A glutamine on a β-strand, able to hydrogen bond through both backbone and side chain, marks this site on the GOLD domain of human SEC14-like protein 5.

Target sequence: SETYHSASVLRGAPHEVAVEILEGESVITWDFDILRGDVVFSLYHTKQAPRLGAREPGTRASGQLIDKGWVLGRDYSRVEAPLVCREGESIQGSHVTRWPGVYLLQWQMHSPPSSVACSLPGVDDVLTALHSPGPKCKLLYYCEV

Starting nanobody (VHH): EVQLLESGGGEVQPGGSLRLSCAASGFTFSNYQMSWYRQAPGKQREWVSVIKRRGILLYAESVKGRFTISRDNAKNTLYLQMSSLRAEDTAVYYCARSLRSGVRISPDSWGQGTLVTVKP

Co-folded model of the target and the binder:
């Protein structure tokens, strides 16, 4: 049977999975469930080697793989519109690759728009924002080529 | 008409157990992903557990290891076995049917809810 993987996502610490595509018109598929928090799912393409992530034999590289020095549009590009995914949702989808290279599935913490904070002066308690542990997002995922 | 009717709620001591049931009608029960949600007083409704059509069972972190979701397709009934109950589990529990729209599979129909109160 297929094994789902778990991932935790914190602010500034997305979870990413690298999929290497050797020839165009491959199909990347994904199936994931949001267990805690809200995330944004993105799919990127790059011709560069991502950072080394956690890897066991027979598994894909995963972790925080996008290099801090990479510039979107220069070093990697978005190939699907970002998708906001809420706690409790199941997401299933696919992408037909146009180009060979490395595709990066990314889950990052979804921050609510500042509109929650914008209606009151001093709405963000500086102490709370700086010293409270942020919520931790969790998901289970499976991907396949 | 889709109908979902929860039952089995009640008052229980910390550490106790309850089993919730959800009787479904008006649709082919076995074709749908089913889930439990809950809403505590003054809080937003939150996801608790889901059983997917292929039998995969998933749980919110706060209930994993204590709650078990199951379904009986012959009886059109969804269950939630709750054990090791805590004060923070006090909530109205809702049964939900999910429907696929685009890439999303999420609730489209809800029951009326059944109250679970965990009191000393």
């Amino acid at each position: 049977s297929e094994t789902y993987h778990s991932a935790s996502v914190l602010r500034g610490a997305p979870h990413e999975v690298a999929v290497e595509i050797l020839e165009g018109e491959s199909v990347i598929t994904w199936d994931f469930d949001i267990l805690r928090g809200d995330v944004v799912f993105s799919l990127y393409h790059t011709k560069q080697a991502p950072r080394l992530g956690a890897r066991e034999p027979g598994t894909r590289a995963s972790g925080q793989l996008i290099d801090k020095g990479w510039v979107l549009g220069r070093d990697y590009s978005r190939v699907e519109a970002p998708l906001v995914c809420r706690e409790g949702e199941s997401i299933q989808g696919s992408h037909v690759t146009r180009w060979p290279g490395v595709y990066l599935l990314q889950w990052q913490m979804h921050s609510p728009p500042s509109s929650v904070a914008c209606s009151l002066p001093g709405v963000d308690d500086v102490l709370t924002a700086l010293h409270s542990p942020g919520p931790k997002c969790k998901l289970l995922y499976y991907c396949e080529v | 008409e889709v109908q979902l009717l929860e039952s089995g709620g009640g008052e229980v001591q910390p550490g106790g157990s309850l089993r919730l049931s959800c009787a479904a009608s008006g649709f082919t029960f076995s074709n749908y992903q089913m889930s439990w949600y809950r809403q505590a007083p003054g809080k937003q409704r939150e996801w608790v557990s889901v059983i997917k059509r292929r039998g995969i069972l998933l749980y919110a972190e706060s209930v994993k290891g204590r709650f078990t979701i199951s379904r009986d397709n012959a009886k059109n009934t969804l269950y939630l076995q709750m054990s090791s109950l805590r004060a923070e589990d006090t909530a109205v529990y809702y049964c939900a049917r999910s429907l696929r729209s685009g890439v999303r599979i999420s609730p489209d129909s809800w029951g009326q809810g059944t109250l679970v109160t965990v009191k000393p």

Numbering runs sequentially along each chain and follows no antibody scheme. Every structure is predicted, and every effect comes from comparing modelled interfaces, with nothing measured.

At the start, the binder's CDR3 loop pairs backbone to backbone with target Ser90 and Gln92. Its CDR2 reaches target Asp31 and Asp33, while CDR1 and the framework add further contacts.

What happens with p.Ile105His in the binder's CDR3?

Result: The candidate ranks far lower. Ile105 pairs with the backbone of target Ser90 and rests against Ser90 and Gln92. With histidine, the binder cannot be placed reliably, perhaps because a polar ring suits this packing poorly.

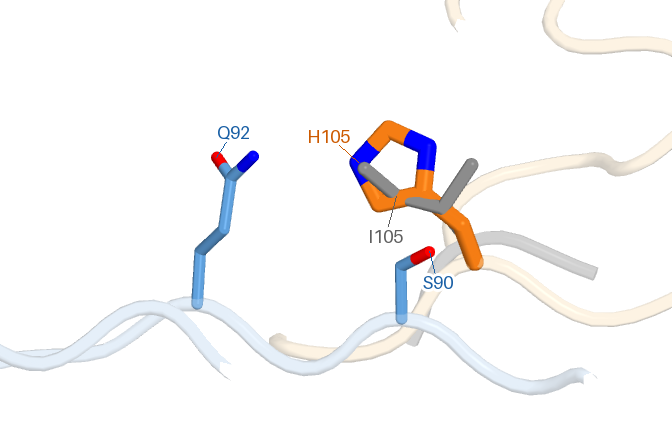
The p.Ile105His mutation, with the old side chain gray, the new one orange, and target Ser90 and Gln92 blue. Only one of the repeated predictions is pictured each time, with dashes for its possible hydrogen bonds; a bond that most other predictions lack is treated as absent in the text.

How does p.Gln33Ser in CDR1 fare?

Result: The modelled interface deteriorates. Binder Gln33 hydrogen bonds to target Ser90, whereas serine, probably too short, finds no lasting partner. New bonds from binder Arg54 to target Tyr4 and Asp31 do not compensate.

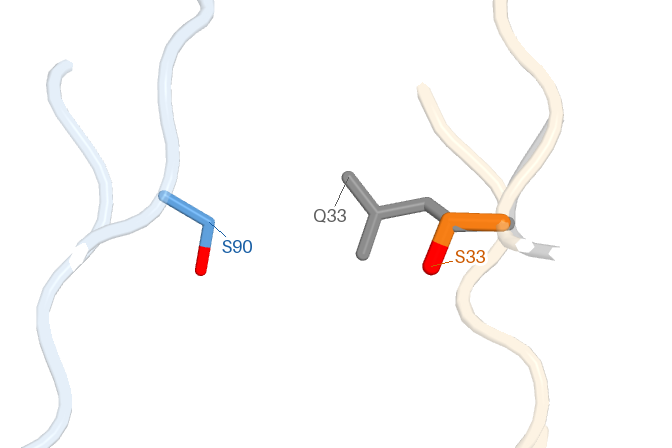
The p.Gln33Ser mutation beside target Ser90.

What about p.Leu58Gly in CDR2 together with p.Ile105Gln?

Result: A large predicted loss follows, with no dependable binding arrangement. Glycine removes the side chain that lies against target Asp33, Leu35 and Leu140, while glutamine makes binder position 105 polar. Either could be responsible.

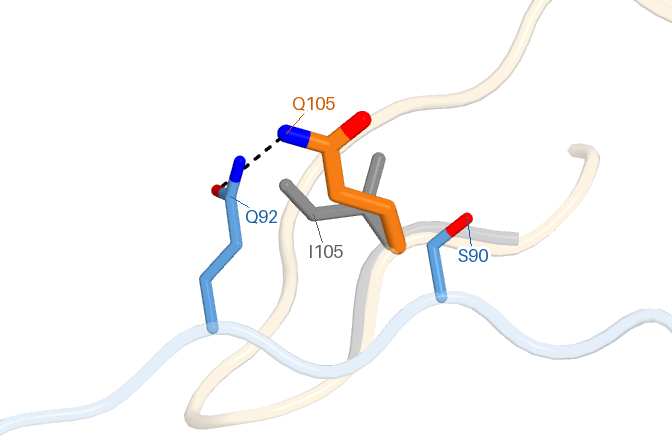
The p.Ile105Gln mutation with target Ser90 and Gln92.

What does one extra carbon do in CDR3, with p.Val103Leu?

Result: This candidate ranks much lower. Binder Val103 fits against target Ile91, Gln92 and Gly93 and pairs with the Gln92 backbone. Leucine leaves the binder's placement uncertain, so hydrophobicity alone appears insufficient, and valine's compact, strand-favoring shape may matter.

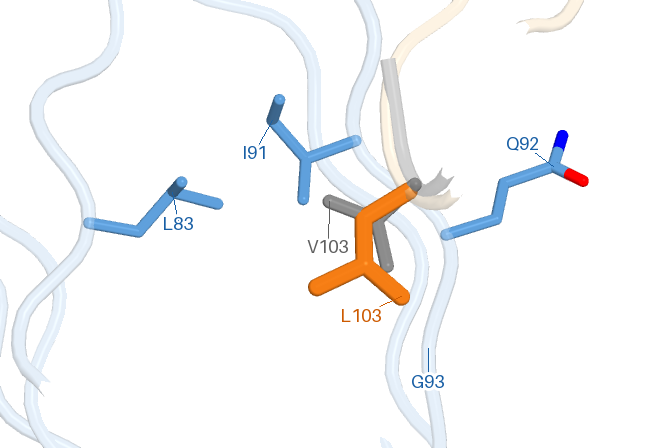
The p.Val103Leu mutation among target Leu83, Ile91, Gln92 and Gly93.

And if CDR3 takes on a positive charge through p.Leu99Lys?

Result: There is a predicted loss. Neither side chain keeps in touch with the target, but neighboring Arg100 loses its hydrogen bonds to target Gln92. The effect may be indirect, through the shape of the loop.

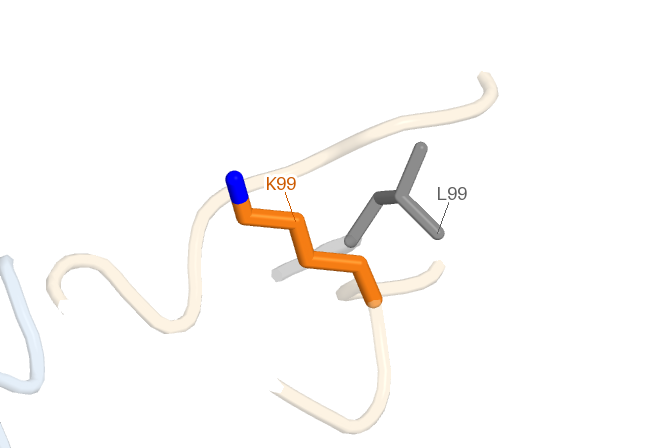
The p.Leu99Lys mutation, with no target residue near enough to show.

Where do p.Val103Glu and p.Ser106Asn, both in CDR3, lead?

Result: The modelled interface deteriorates sharply, and no trustworthy pose emerges. Binder Ser106 only grazes target Glu89, so placing a charge in Val103's position beside target Ile91 is the likelier cause, though the pair cannot establish that.

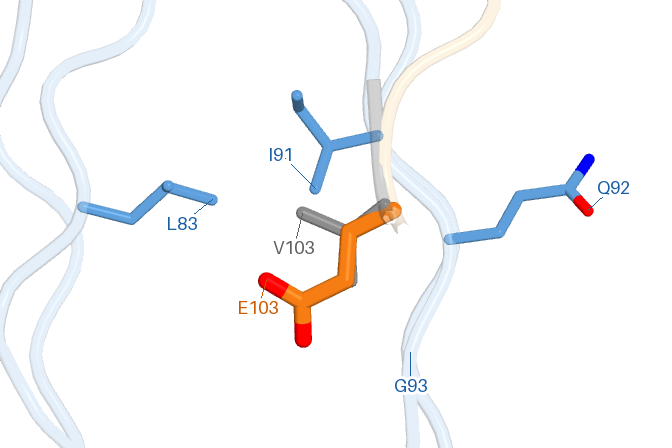
The p.Val103Glu mutation near target Leu83, Ile91, Gln92 and Gly93.

How does p.Ile105Tyr compare with the still unchanged starting design?

Result: It ranks higher and becomes the best design so far. Tyrosine preserves the backbone pairing with target Ser90 and the packing against Ser90 and Gln92, plausibly because it offers more nonpolar surface than histidine. The pose shifts: binder Gln33 switches from target Ser90 to Gln92, binder Lys52 bonds to Ser90, and framework Trp47 trades target Glu87 and Gly88 for Leu140.

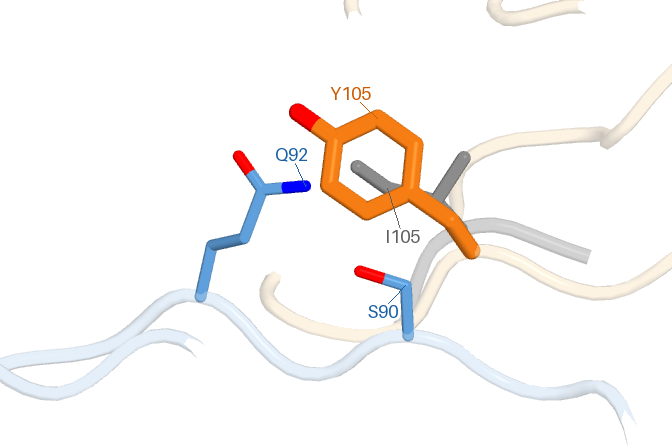
The p.Ile105Tyr mutation beside target Ser90 and Gln92.

What if p.Asn31Asp in CDR1 accompanies the reversal p.Tyr105Ile?

Result: A slight predicted gain carries both mutations forward. Isoleucine holds the same target partners as tyrosine, and binder Gln33 and Trp47 recover their earlier contacts. Binder position 31 has no stable contact before or after, so the contacts do not explain the gain.

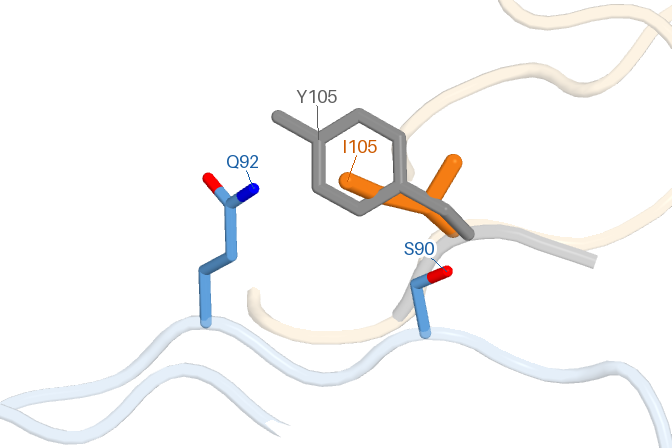
The p.Tyr105Ile mutation with target Ser90 and Gln92.

What comes of trimming CDR2 with p.Ile56Val?

Result: The ranking is essentially unchanged, and isoleucine stays. Although binder Ile56 touches target Tyr4 in the starting design, it no longer does so steadily, and neither does valine.

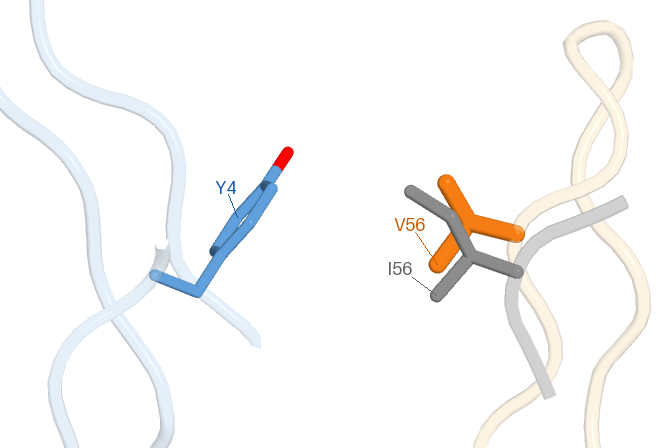
The p.Ile56Val mutation near target Tyr4.

How about p.Phe29Val in CDR1 with p.Arg53Leu in CDR2?

Result: The candidate ranks about level and is not kept. Neither position engages the target before or after, while binder Leu58 exchanges target Leu35 for Leu140.

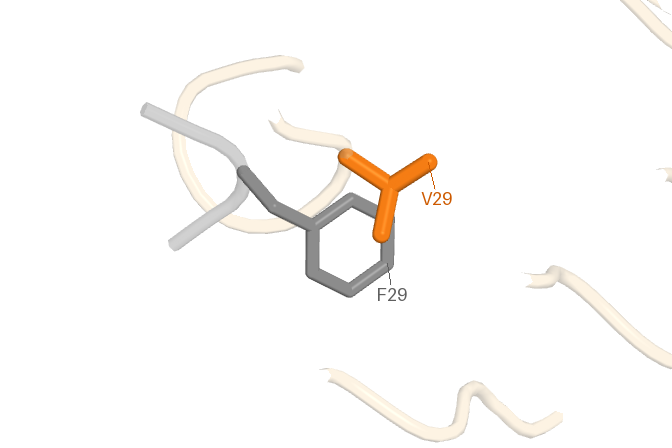
The p.Phe29Val mutation, with no target residue within drawing range.

What follows from p.Arg104Ser and p.Ser106His in CDR3?

Result: The predicted loss is large, and the binder's position becomes uncertain. Its Arg104 forms a salt bridge with target Glu89, bonds to the Val84 backbone and lies along Glu89 and Ile91. Serine probably cannot reach these partners, but histidine may also disturb position 106, which now rests against target Glu89.

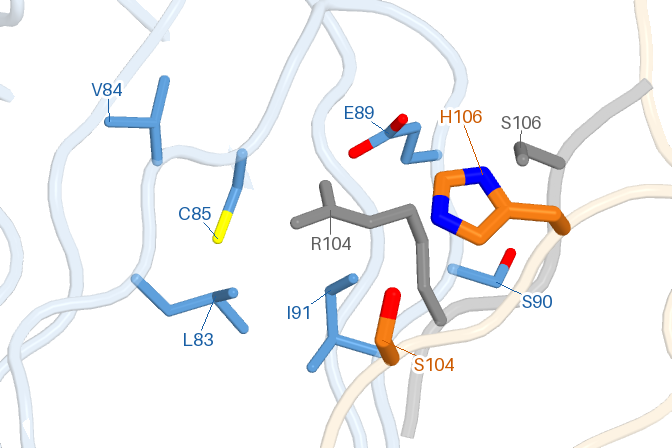
The p.Arg104Ser and p.Ser106His mutations with target residues including Val84, Glu89 and Ile91.

What is the effect of p.Lys52Leu in CDR2 plus p.Val103Met?

Result: The pair ranks far lower. Leucine touches target Asp33 but cannot form lysine's salt bridges to target Asp31 and Asp33, although binder Arg53 takes these over in a shifted pose. Methionine retains valine's contacts and adds target Trp30 and Leu83. Extra contacts evidently guarantee nothing, and neither mutation can be blamed alone.

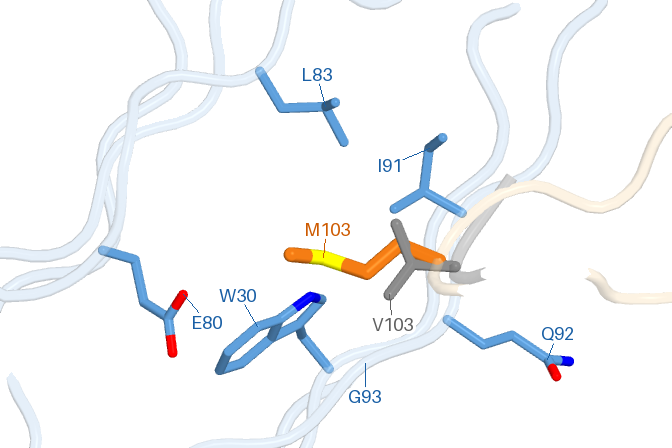
The p.Val103Met mutation with target residues including Trp30, Leu83, Ile91 and Gln92.

What do p.Arg54Ser in CDR2 and p.Ser101Val in CDR3 bring?

Result: The modelled interface improves, making this the best design so far. Arg54 merely brushes target Glu2, while Ser101 and both replacements lack persistent contacts. Binder Leu58 gains packing against target Leu140, suggesting an indirect adjustment that cannot be assigned to either mutation.

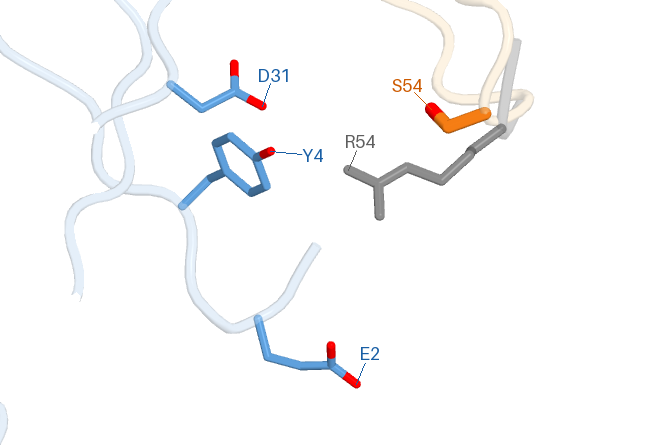
The p.Arg54Ser mutation near target Glu2, Tyr4 and Asp31.

How does this design respond to p.Ile105Gln with p.Ser106Asn?

Result: It suffers a large predicted loss. Glutamine keeps the backbone bond to target Ser90 but loses the packing against Ser90 and Gln92, and asparagine scarcely reaches target Glu89. Binder Gln33 also lets go of target Ser90, and binder Lys52 of target Asp31. Backbone pairing seems to need side-chain support.

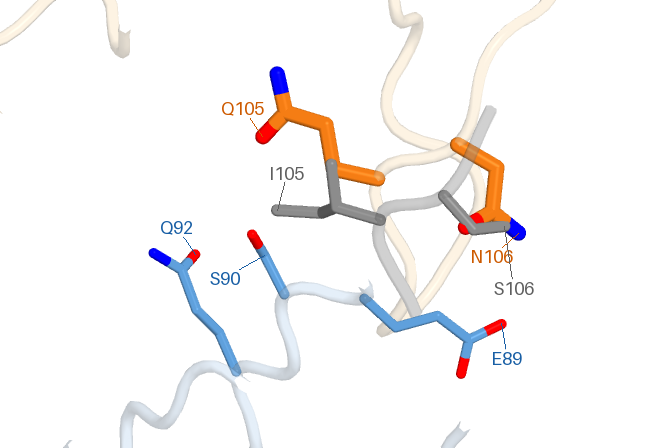
The p.Ile105Gln and p.Ser106Asn mutations beside target Glu89, Ser90 and Gln92.

What happens when p.Arg104Phe exchanges a charge for a ring?

Result: The candidate ranks lower. Phenylalanine lies against target Leu83, Cys85, Glu89 and Ile91, but gives up the Glu89 salt bridge and the Val84 hydrogen bond. Broader packing apparently cannot replace these polar interactions.

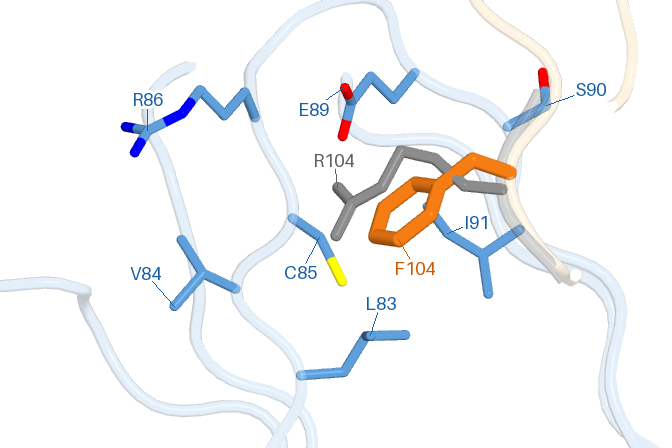
The p.Arg104Phe mutation with target residues including Leu83, Val84, Cys85, Glu89 and Ile91.

And what of p.Leu57Thr in CDR2?

Result: The ranking holds about steady, and leucine stays. Neither residue contacts the target consistently. Elsewhere, binder Lys52 gains a hydrogen bond to target Tyr4, while binder Leu58 loses target Leu140.

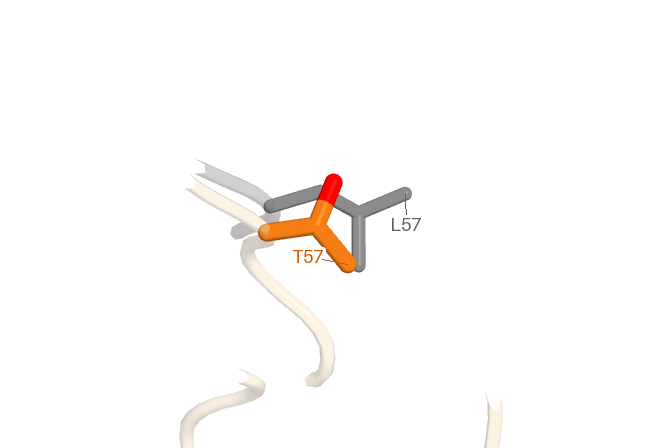
The p.Leu57Thr mutation, with no target residue close enough to appear.

The best design overall carries p.Asn31Asp, p.Arg54Ser and p.Ser101Val. It ranks far higher than the start and has a confidently predicted interface, although none of these new residues steadily touches the target.

Final sequence: EVQLLESGGGEVQPGGSLRLSCAASGFTFSDYQMSWYRQAPGKQREWVSVIKRSGILLYAESVKGRFTISRDNAKNTLYLQMSSLRAEDTAVYYCARSLRVGVRISPDSWGQGTLVTVKP

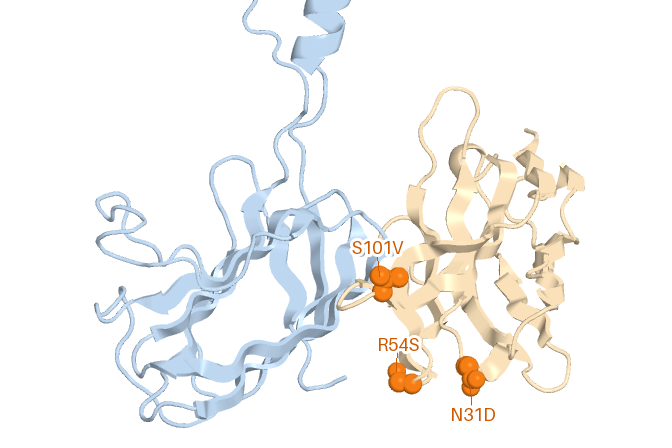
The final complex, with the target pale blue, the binder pale orange and the side chains that differ from the start as orange spheres.

What, then, does this target want? The predictions favor a CDR3 paired with the backbone of target Ser90 and Gln92. In the binder, they favor compact valine at 103, arginine at 104 to meet target Glu89 and Val84, and ample nonpolar surface at 105, from isoleucine or tyrosine.

Around that core, the preferred model keeps binder Gln33 bonded to target Ser90, binder Arg100 bonded to target Gln92, and a positive Lys52 facing target Asp31 and Asp33. The binder's hydrophobic Trp47 and Leu58 cover target Leu35. Of these supporting positions, only 33 is tested alone.

The predictions disfavor leucine at binder position 103, histidine at 105, phenylalanine at 104, serine at 33 and lysine at 99. Paired mutations also cast doubt on longer side chains at 103 and glutamine at 105. They favor preserving the contact residues and exploring nearby loop positions, where the retained mutations all lie.